The target is a cupin from Haloarcula.

Target sequence: MSEPLIHRAEDIEYEPVDAADGLEKGVLVGEEQGGGNLAIRRFTLAPGGSVPKHTNEIEHEQYVLSGSYTVGIEGEEYEVEAGDSLHIPAGAVHWYRNEGNEPGAFLCAVPAGDDEIKLQK

Starting minibinder sequence: DNDKIILRLIEIVERENTIESAIRLAKYIKENGISEKVKEEMFKVARKVFRDHQEEEGYMDFIELLEEAGLFNFSRDI

Predicted starting complex, target first:
Amino acid sequence: MSEPLIHRAEDIEYEPVDAADGLEKGVLVGEEQGGGNLAIRRFTLAPGGSVPKHTNEIEHEQYVLSGSYTVGIEGEEYEVEAGDSLHIPAGAVHWYRNEGNEPGAFLCAVPAGDDEIKLQK
Amino acid sequence: DNDKIILRLIEIVERENTIESAIRLAKYIKENGISEKVKEEMFKVARKVFRDHQEEEGYMDFIELLEEAGLFNFSRDI
């Protein structure tokens, strides 16, 4: 049984994501914070920022915290805003673009850890 | 020297600005590795390729090669 943890906001380390323009990532809860099966990350996408087309081996579940931006998923474009939730399937080609003047921010939950269960469809 | 070869291949990608030259660079790194000293230059040129070529055939092959080379882990990084 893992130990309880409070990861204080001021202790979260945000880093630029090298593959993207204007994207910063902070791990809110992951293996180092006691989360064995899930990781929760927070991203901020600066005005004019973008994340190029890519795929992920695992699914991503997202919740938009603030701002608005465009997400491309499997050839379709979706405009999202604060309060929206997203499911990005494993293997789906996707990208992000913030053409607005305000930062966008979102939470992203993913499977994590040594006991990670791969979903077989 | 592996670093010098990678830097020369980066210069070729910058000069030619083609997906074919980018794929050649990614293949070289996959086969030979890359040192921390030159990673920042590689990230800069990779982002240029992302911006300029992401609608072209071969782009997803380039992305896959970068992951296989260990330069990016899109599943975990984003």

The structures and outcomes that follow are computed predictions, with no binding measurements behind them.

The first mutant puts aspartate in place of Ser75 and leucine in place of Ile78, both in the binder's C-terminal loop. Ser75 rests on target Asn56 and hydrogen-bonds to the Glu57 backbone and, through its own backbone, to His60. Ile78 sits against target Val17, Val51 and His54, its backbone bonded to Arg41 and His60.

The predicted effect is positive, and both mutations are kept. Asp75 gives up the His60 bond but adds a hydrogen bond to Asn56 and lies against Glu57, despite their like charges. Leu78 preserves the isoleucine's contacts. The bond to Asn56 may help, though neither mutation is tested alone.

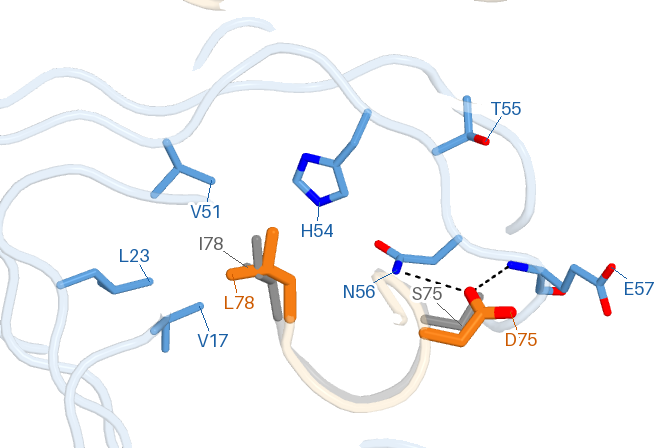
Aspartate in place of Ser75 and leucine in place of Ile78, with old side chains gray, new ones orange, and target residues including Val17, His54 and Asn56 blue. In every panel, a dashed line is a polar contact in that particular model; the text follows the consensus of the predictions, so the two can differ.

Next come isoleucine in place of Arg76, whose backbone hydrogen-bonds to target Lys25, and phenylalanine in place of Leu78, which lies among target Val17, Val51 and His54. Against the best design so far, the predicted effect is negative, so the pair is dropped. Ile76 keeps the backbone bond, and Phe78 additionally reaches target Ala19, Ala20 and Leu23. Broader contact need not mean a better fit: the ring may crowd the site, or the arginine's charge may be missed.

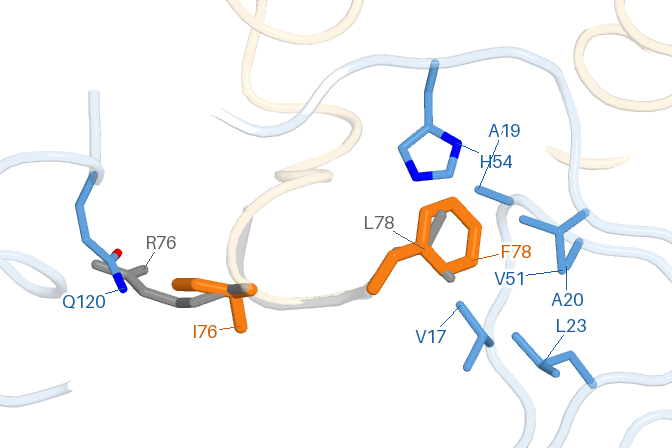
Isoleucine in place of Arg76 and phenylalanine in place of Leu78, with target Val17, Ala19, Leu23, Val51 and His54.

Leucine in place of Asp77 alters a loop residue that only grazes target Val17, Lys25 and Phe43. The predicted effect is strongly negative, and aspartate stays. No reliable bound arrangement emerges, so there are no new contacts to interpret. Perhaps an acidic side chain suits the neighborhood of positively charged Lys25 better than a hydrocarbon does.

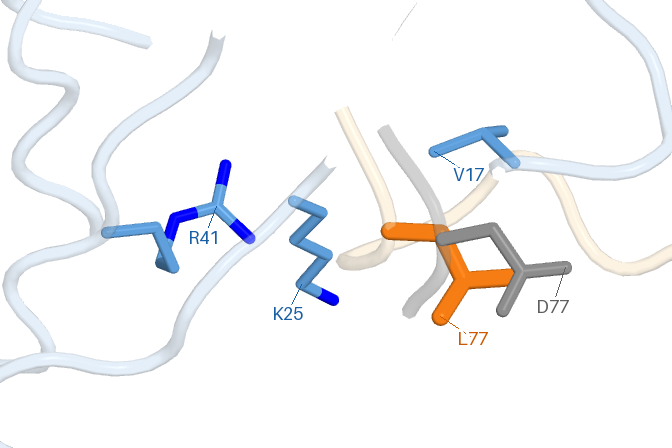
Leucine in place of Asp77, with target Val17, Lys25 and Arg41.

Phenylalanine in place of Asp75 changes the residue that hydrogen-bonds to target Asn56 and the Glu57 backbone. This has a large negative predicted effect and is discarded. The binder cannot be placed on the target with confidence. A phenyl ring cannot supply those hydrogen bonds and is probably too bulky for a spot that accepts serine and aspartate.

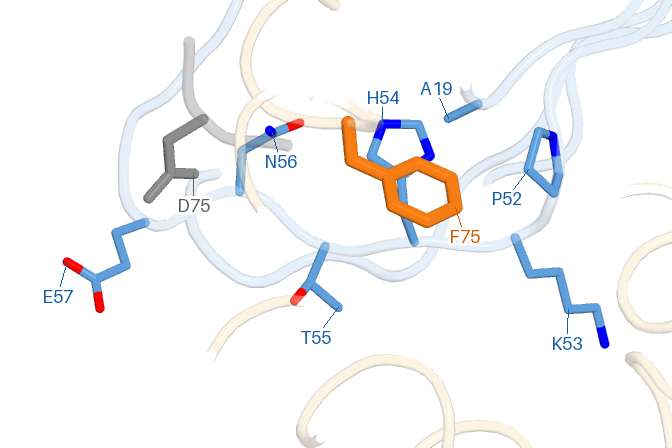
Phenylalanine in place of Asp75, overlaid on the earlier design's pose, with target His54, Thr55, Asn56 and Glu57.

In the loop between the binder's third and fourth helices, a mutant carries glutamate in place of Gln54 and valine in place of Glu55. Both old residues engage target Lys53: Gln54 touches it and bonds to its backbone, while Glu55 forms a salt bridge with it.

The predicted effect is negative, and neither is retained. Glu54 still bonds to Lys53 and gains a salt bridge with target Arg97, but Val55 hardly reaches the lysine. The new charge pair may not repay the loss of the old one.

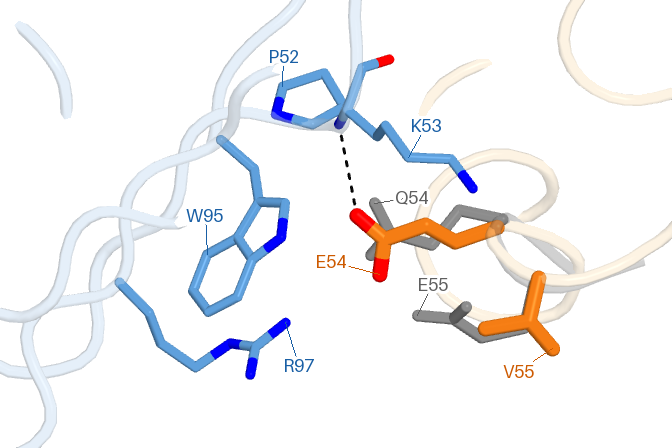
Glutamate in place of Gln54 and valine in place of Glu55, with target Pro52, Lys53, Trp95 and Arg97.

Valine in place of Leu71 shortens a binder loop residue that has no lasting contact with the target. Here the predicted effect is positive, and Val71 joins the best design so far. It makes no lasting contact either, so the interface does not explain the gain. A β-branched residue might restrict the loop's shape usefully.

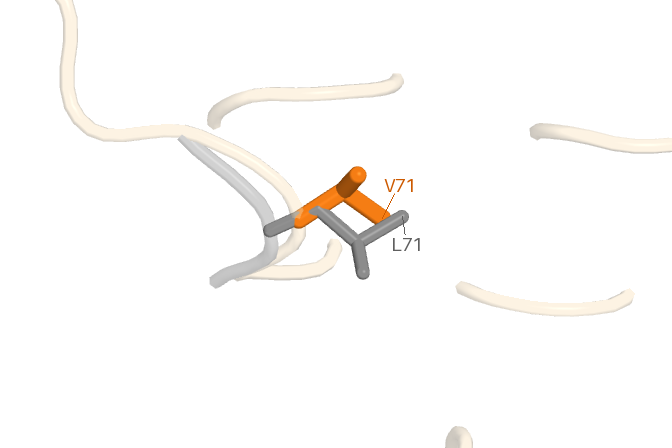
Valine in place of Leu71, with no target residue near enough to draw.

In the third helix, isoleucine in place of Val45 enlarges another residue without a regular partner on the target. The predicted effect is neutral, and valine remains. Ile45 also stays out of the interface, where an extra methylene group apparently matters little.

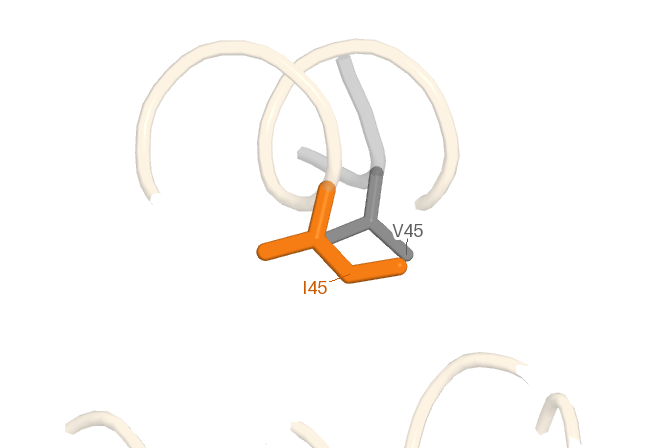
Isoleucine in place of Val45, with no target residue close enough to show.

Another mutant combines asparagine in place of Tyr59, in the fourth helix, with leucine in place of Phe74, in the terminal loop. Tyr59 lies along target Lys53 and hydrogen-bonds to its backbone. Phe74 rests on target Ala19 and His54, with a backbone bond to Asn56.

Together they have a strongly negative predicted effect and are set aside. Asn59 loses steady contact with the target, Leu74 loses Ala19, and binder Gln54 no longer bonds to the Lys53 backbone. New contacts from binder Met60 to target Lys53 and from binder Asp77 to target Lys25 do not compensate. The smaller side chains probably cannot cover what the rings did.

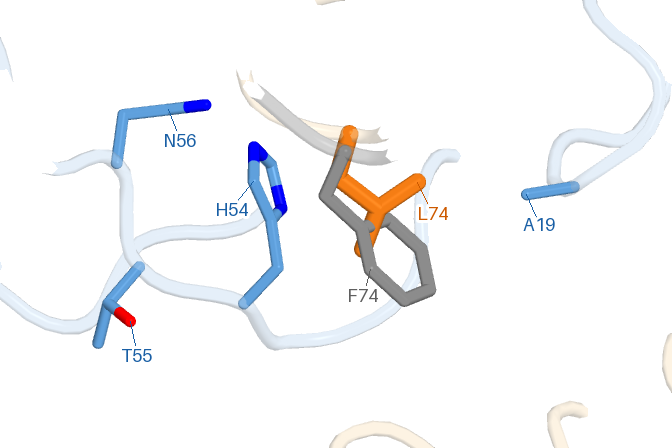
Leucine in place of Phe74, with target Ala19, His54, Thr55 and Asn56.

Back in the loop between helices, alanine goes in place of Gln54 and serine in place of Glu56. Gln54 hydrogen-bonds to the backbone of target Lys53, whereas Glu56 has no persistent target contact. The predicted effect is positive, and both carry forward. Ala54 bonds to Lys53 through its own backbone, and Ser56 remains off the interface. The glutamine side chain thus seems dispensable, but the contacts reveal neither why the pair helps nor which mutation matters.

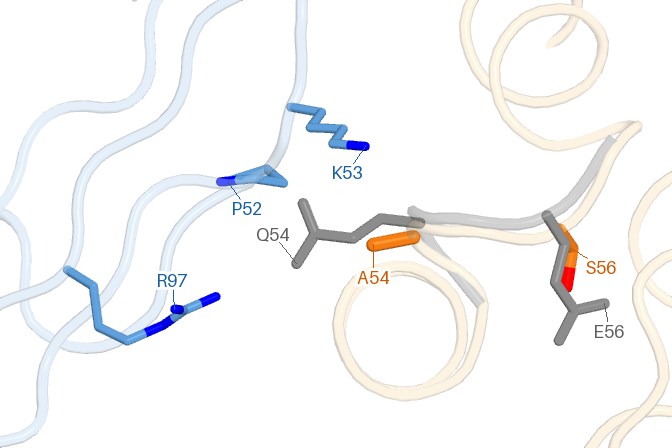
Alanine in place of Gln54 and serine in place of Glu56, with target Pro52, Lys53 and Arg97.

Valine in place of Phe74 is then paired with tryptophan in place of Leu78. Both old residues touch target His54, and Leu78 also meets Val17 and Val51 while its backbone bonds to Arg41 and His60.

The predicted effect is negative by a wide margin, leaving the best design so far unchanged. Val74 loses His54. Trp78 lies against target Ala19, Pro52 and His54, giving up the valines and the backbone bonds, and binder Phe72 loses target Asp18. Tryptophan may be too large for the leucine's site, and valine too short to replace a ring.

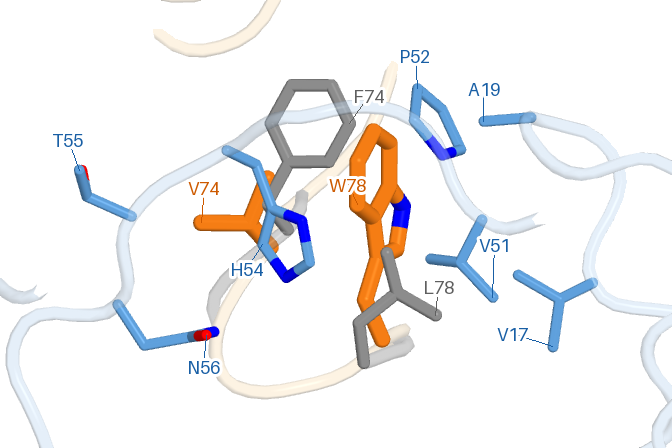
Valine in place of Phe74 and tryptophan in place of Leu78, with target Val17, Ala19, Val51, Pro52 and His54.

Valine in place of Asp77 revisits the residue that brushes target Val17, Lys25 and Phe43. A large negative predicted effect follows, and the mutation is dropped. Val77 settles against Val17 and makes a backbone bond to Lys25, so the contacts do not account for the loss. Since leucine also fares badly here, the aspartate's charge or its influence on loop shape probably matters.

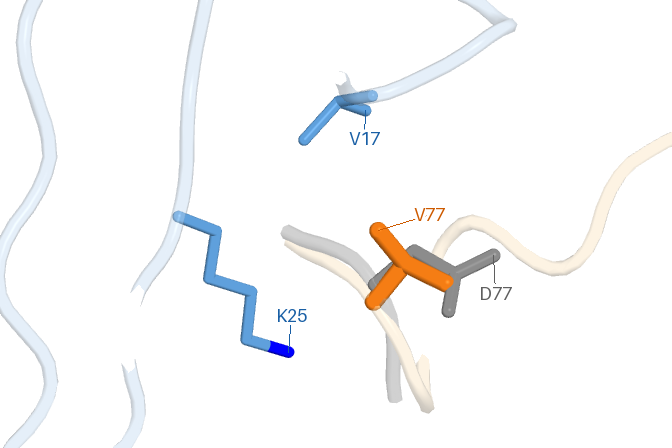
Valine in place of Asp77, with target Val17 and Lys25.

The next mutant has phenylalanine in place of Met60 and aspartate in place of Asn73. Met60, in the fourth helix, at this stage only skims target Thr55, and the loop residue Asn73 has no stable target contact.

Their predicted effect is positive, and both enter the best design so far. Phe60 presses against target Lys53, His54 and Val93, while Asp73 stays off the interface. Binder Arg47 gains contact with target Ala20, though binder Asp75 loses its packing against target Asn56. The ring plausibly fills space that methionine leaves open, but a contribution from Asp73 cannot be excluded.

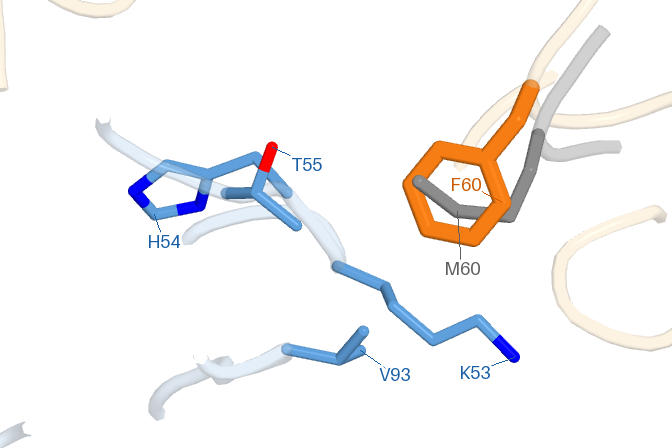
Phenylalanine in place of Met60, with target Lys53, His54, Thr55 and Val93.

Tyrosine in place of Phe74 comes with histidine in place of Leu78. Phe74 covers target Ala19 and His54, and Leu78 contacts target Val17, Val51 and His54. The predicted effect is strongly negative, and neither is kept. The modelled complex is too uncertain to assign contacts. Both mutations bring polar groups to positions engaged in largely nonpolar packing, where they may lack hydrogen-bond partners.

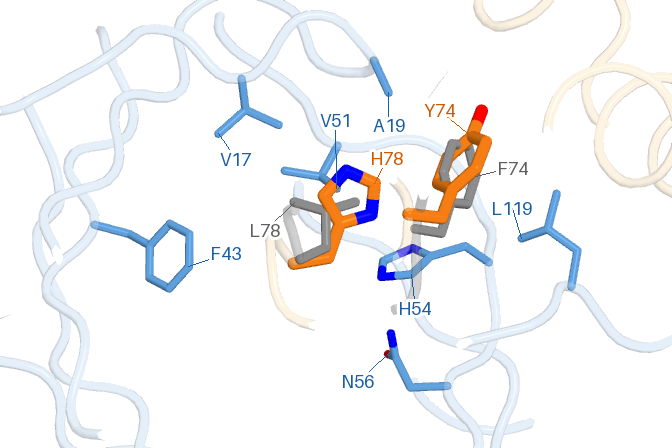
Tyrosine in place of Phe74 and histidine in place of Leu78, with target Val17, Ala19, Val51, His54 and Asn56.

Leucine in place of Phe60 is combined with tyrosine in place of Asp75. Phe60 lies against target Lys53, His54 and Val93. Asp75 bonds to target Asn56 and the Glu57 backbone and also touches Ile117.

The pair is rejected, with a large negative predicted effect. Leu60 scarcely reaches Val93, and Tyr75 trades the aspartate's partners for contact with target Ile58 and a hydrogen bond to Asp115. Lost packing at position 60, excess bulk at position 75, or both could be responsible.

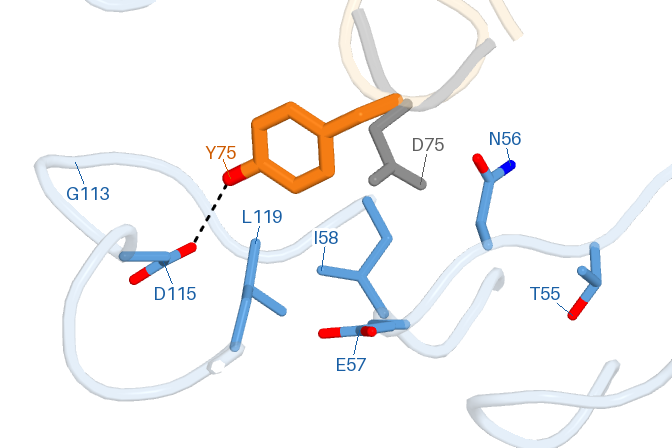
Tyrosine in place of Asp75, with target Asn56, Glu57, Ile58 and Asp115.

Glutamine in place of Phe74 changes only the residue resting on target Ala19 and His54. Its predicted effect is strongly negative, so phenylalanine stays. No trustworthy placement of the binder results. A flexible amide probably cannot replace the flat nonpolar ring, which fits the losses in the double mutants carrying leucine, valine or tyrosine here.

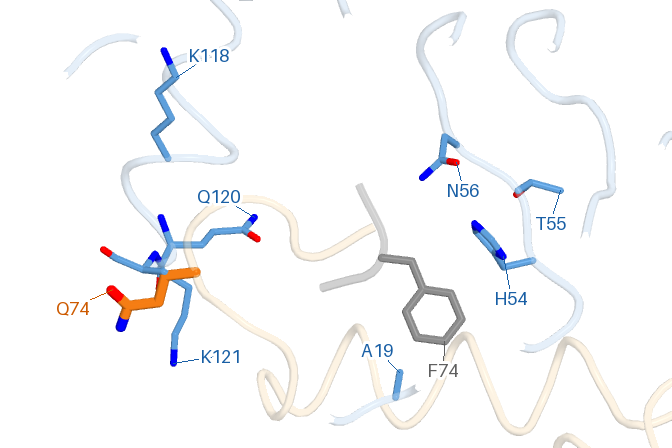
Glutamine in place of Phe74, overlaid on the earlier design's pose, with target Ala19, His54, Thr55 and Asn56.

Lysine in place of binder Phe43, in the third helix, accompanies serine in place of Arg76. Phe43 leans on target Asp18, and the Arg76 backbone bonds to target Lys25. The predicted effect is large and negative, and both are discarded. Lys43 still touches Asp18 and even forms a salt bridge with it, and Ser76 keeps the backbone bond, but binder Arg47 loses target Ala20. The salt bridge may be a poor substitute for the ring's packing, or the arginine may matter, since both mutants lacking it fare worse.

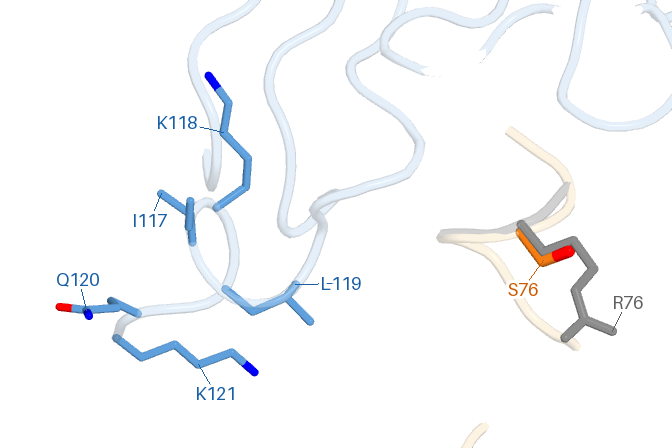
Serine in place of Arg76, with target Ile117, Lys118, Leu119, Gln120 and Lys121.

In the fourth helix, aspartate goes in place of Tyr59 and glutamate in place of Phe60. Both rings lie against target Lys53, with Tyr59 bonding to its backbone and Phe60 extending to His54 and Val93.

The predicted effect is strongly negative, and the rings are retained. Both acids form salt bridges with Lys53, but Glu60 misses His54 and Val93, and the hydrogen bonds to Lys53 from binder positions 54 and 59 disappear. Lysine has a long hydrocarbon stem as well as a charged tip, and covering that stem and its surroundings seems worth more here than pairing with the charge.

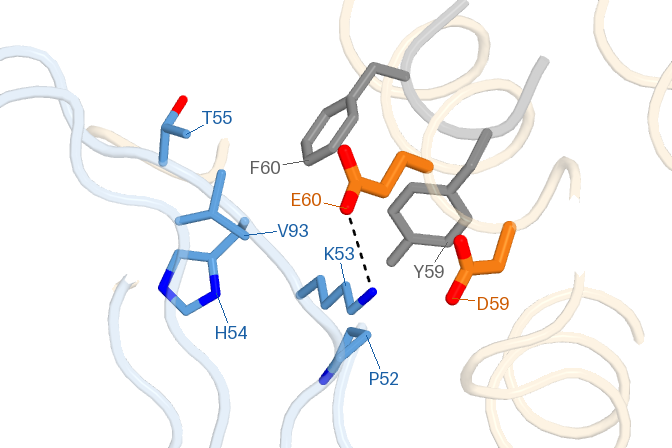
Aspartate in place of Tyr59 and glutamate in place of Phe60, with target Pro52, Lys53, His54 and Val93.

The best design overall is: DNDKIILRLIEIVERENTIESAIRLAKYIKENGISEKVKEEMFKVARKVFRDHAESEGYFDFIELLEEAGVFDFDRDL

It differs from the start at Ala54, Ser56, Phe60, Val71, Asp73, Asp75 and Leu78. Their combined predicted effect is strongly positive, and the interface is modelled with confidence.

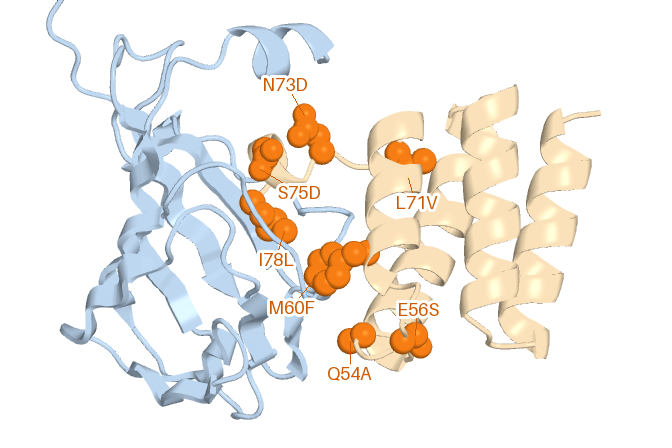
The final complex, with the target pale blue, the binder pale orange, and side chains that differ from the start as orange spheres.

For this target, the predictions favor aromatic cover over its loops around Asp18 to Ala19 and Pro52 to His54. The clearest case is binder Phe74, on target Ala19 and His54. Paired mutations also support binder Tyr59 and Phe60 around target Lys53, and binder Phe43 on target Asp18. Binder Phe50 and Phe72 add to this cover, although they are never varied. At binder position 78, a medium-sized aliphatic side chain such as leucine appears to suit target Val17, Val51 and His54 while letting the backbone bond to Arg41 and His60.

Around that packing, the predictions favor a small polar residue at binder position 75, facing target Asn56 and Glu57, and aspartate at position 77 despite its slight contact. The best design also keeps Arg76, and its salt bridges run from binder Glu55 to target Lys53 and from binder Arg47 and Arg51 to target Asp21. Alanine suffices at binder position 54, and valine is preferred to leucine at 71. On the binder, the predictions argue against rings at 75 or 78, hydrophobic residues at 77, smaller or more polar residues at 74, and giving up an interface ring to gain a salt bridge.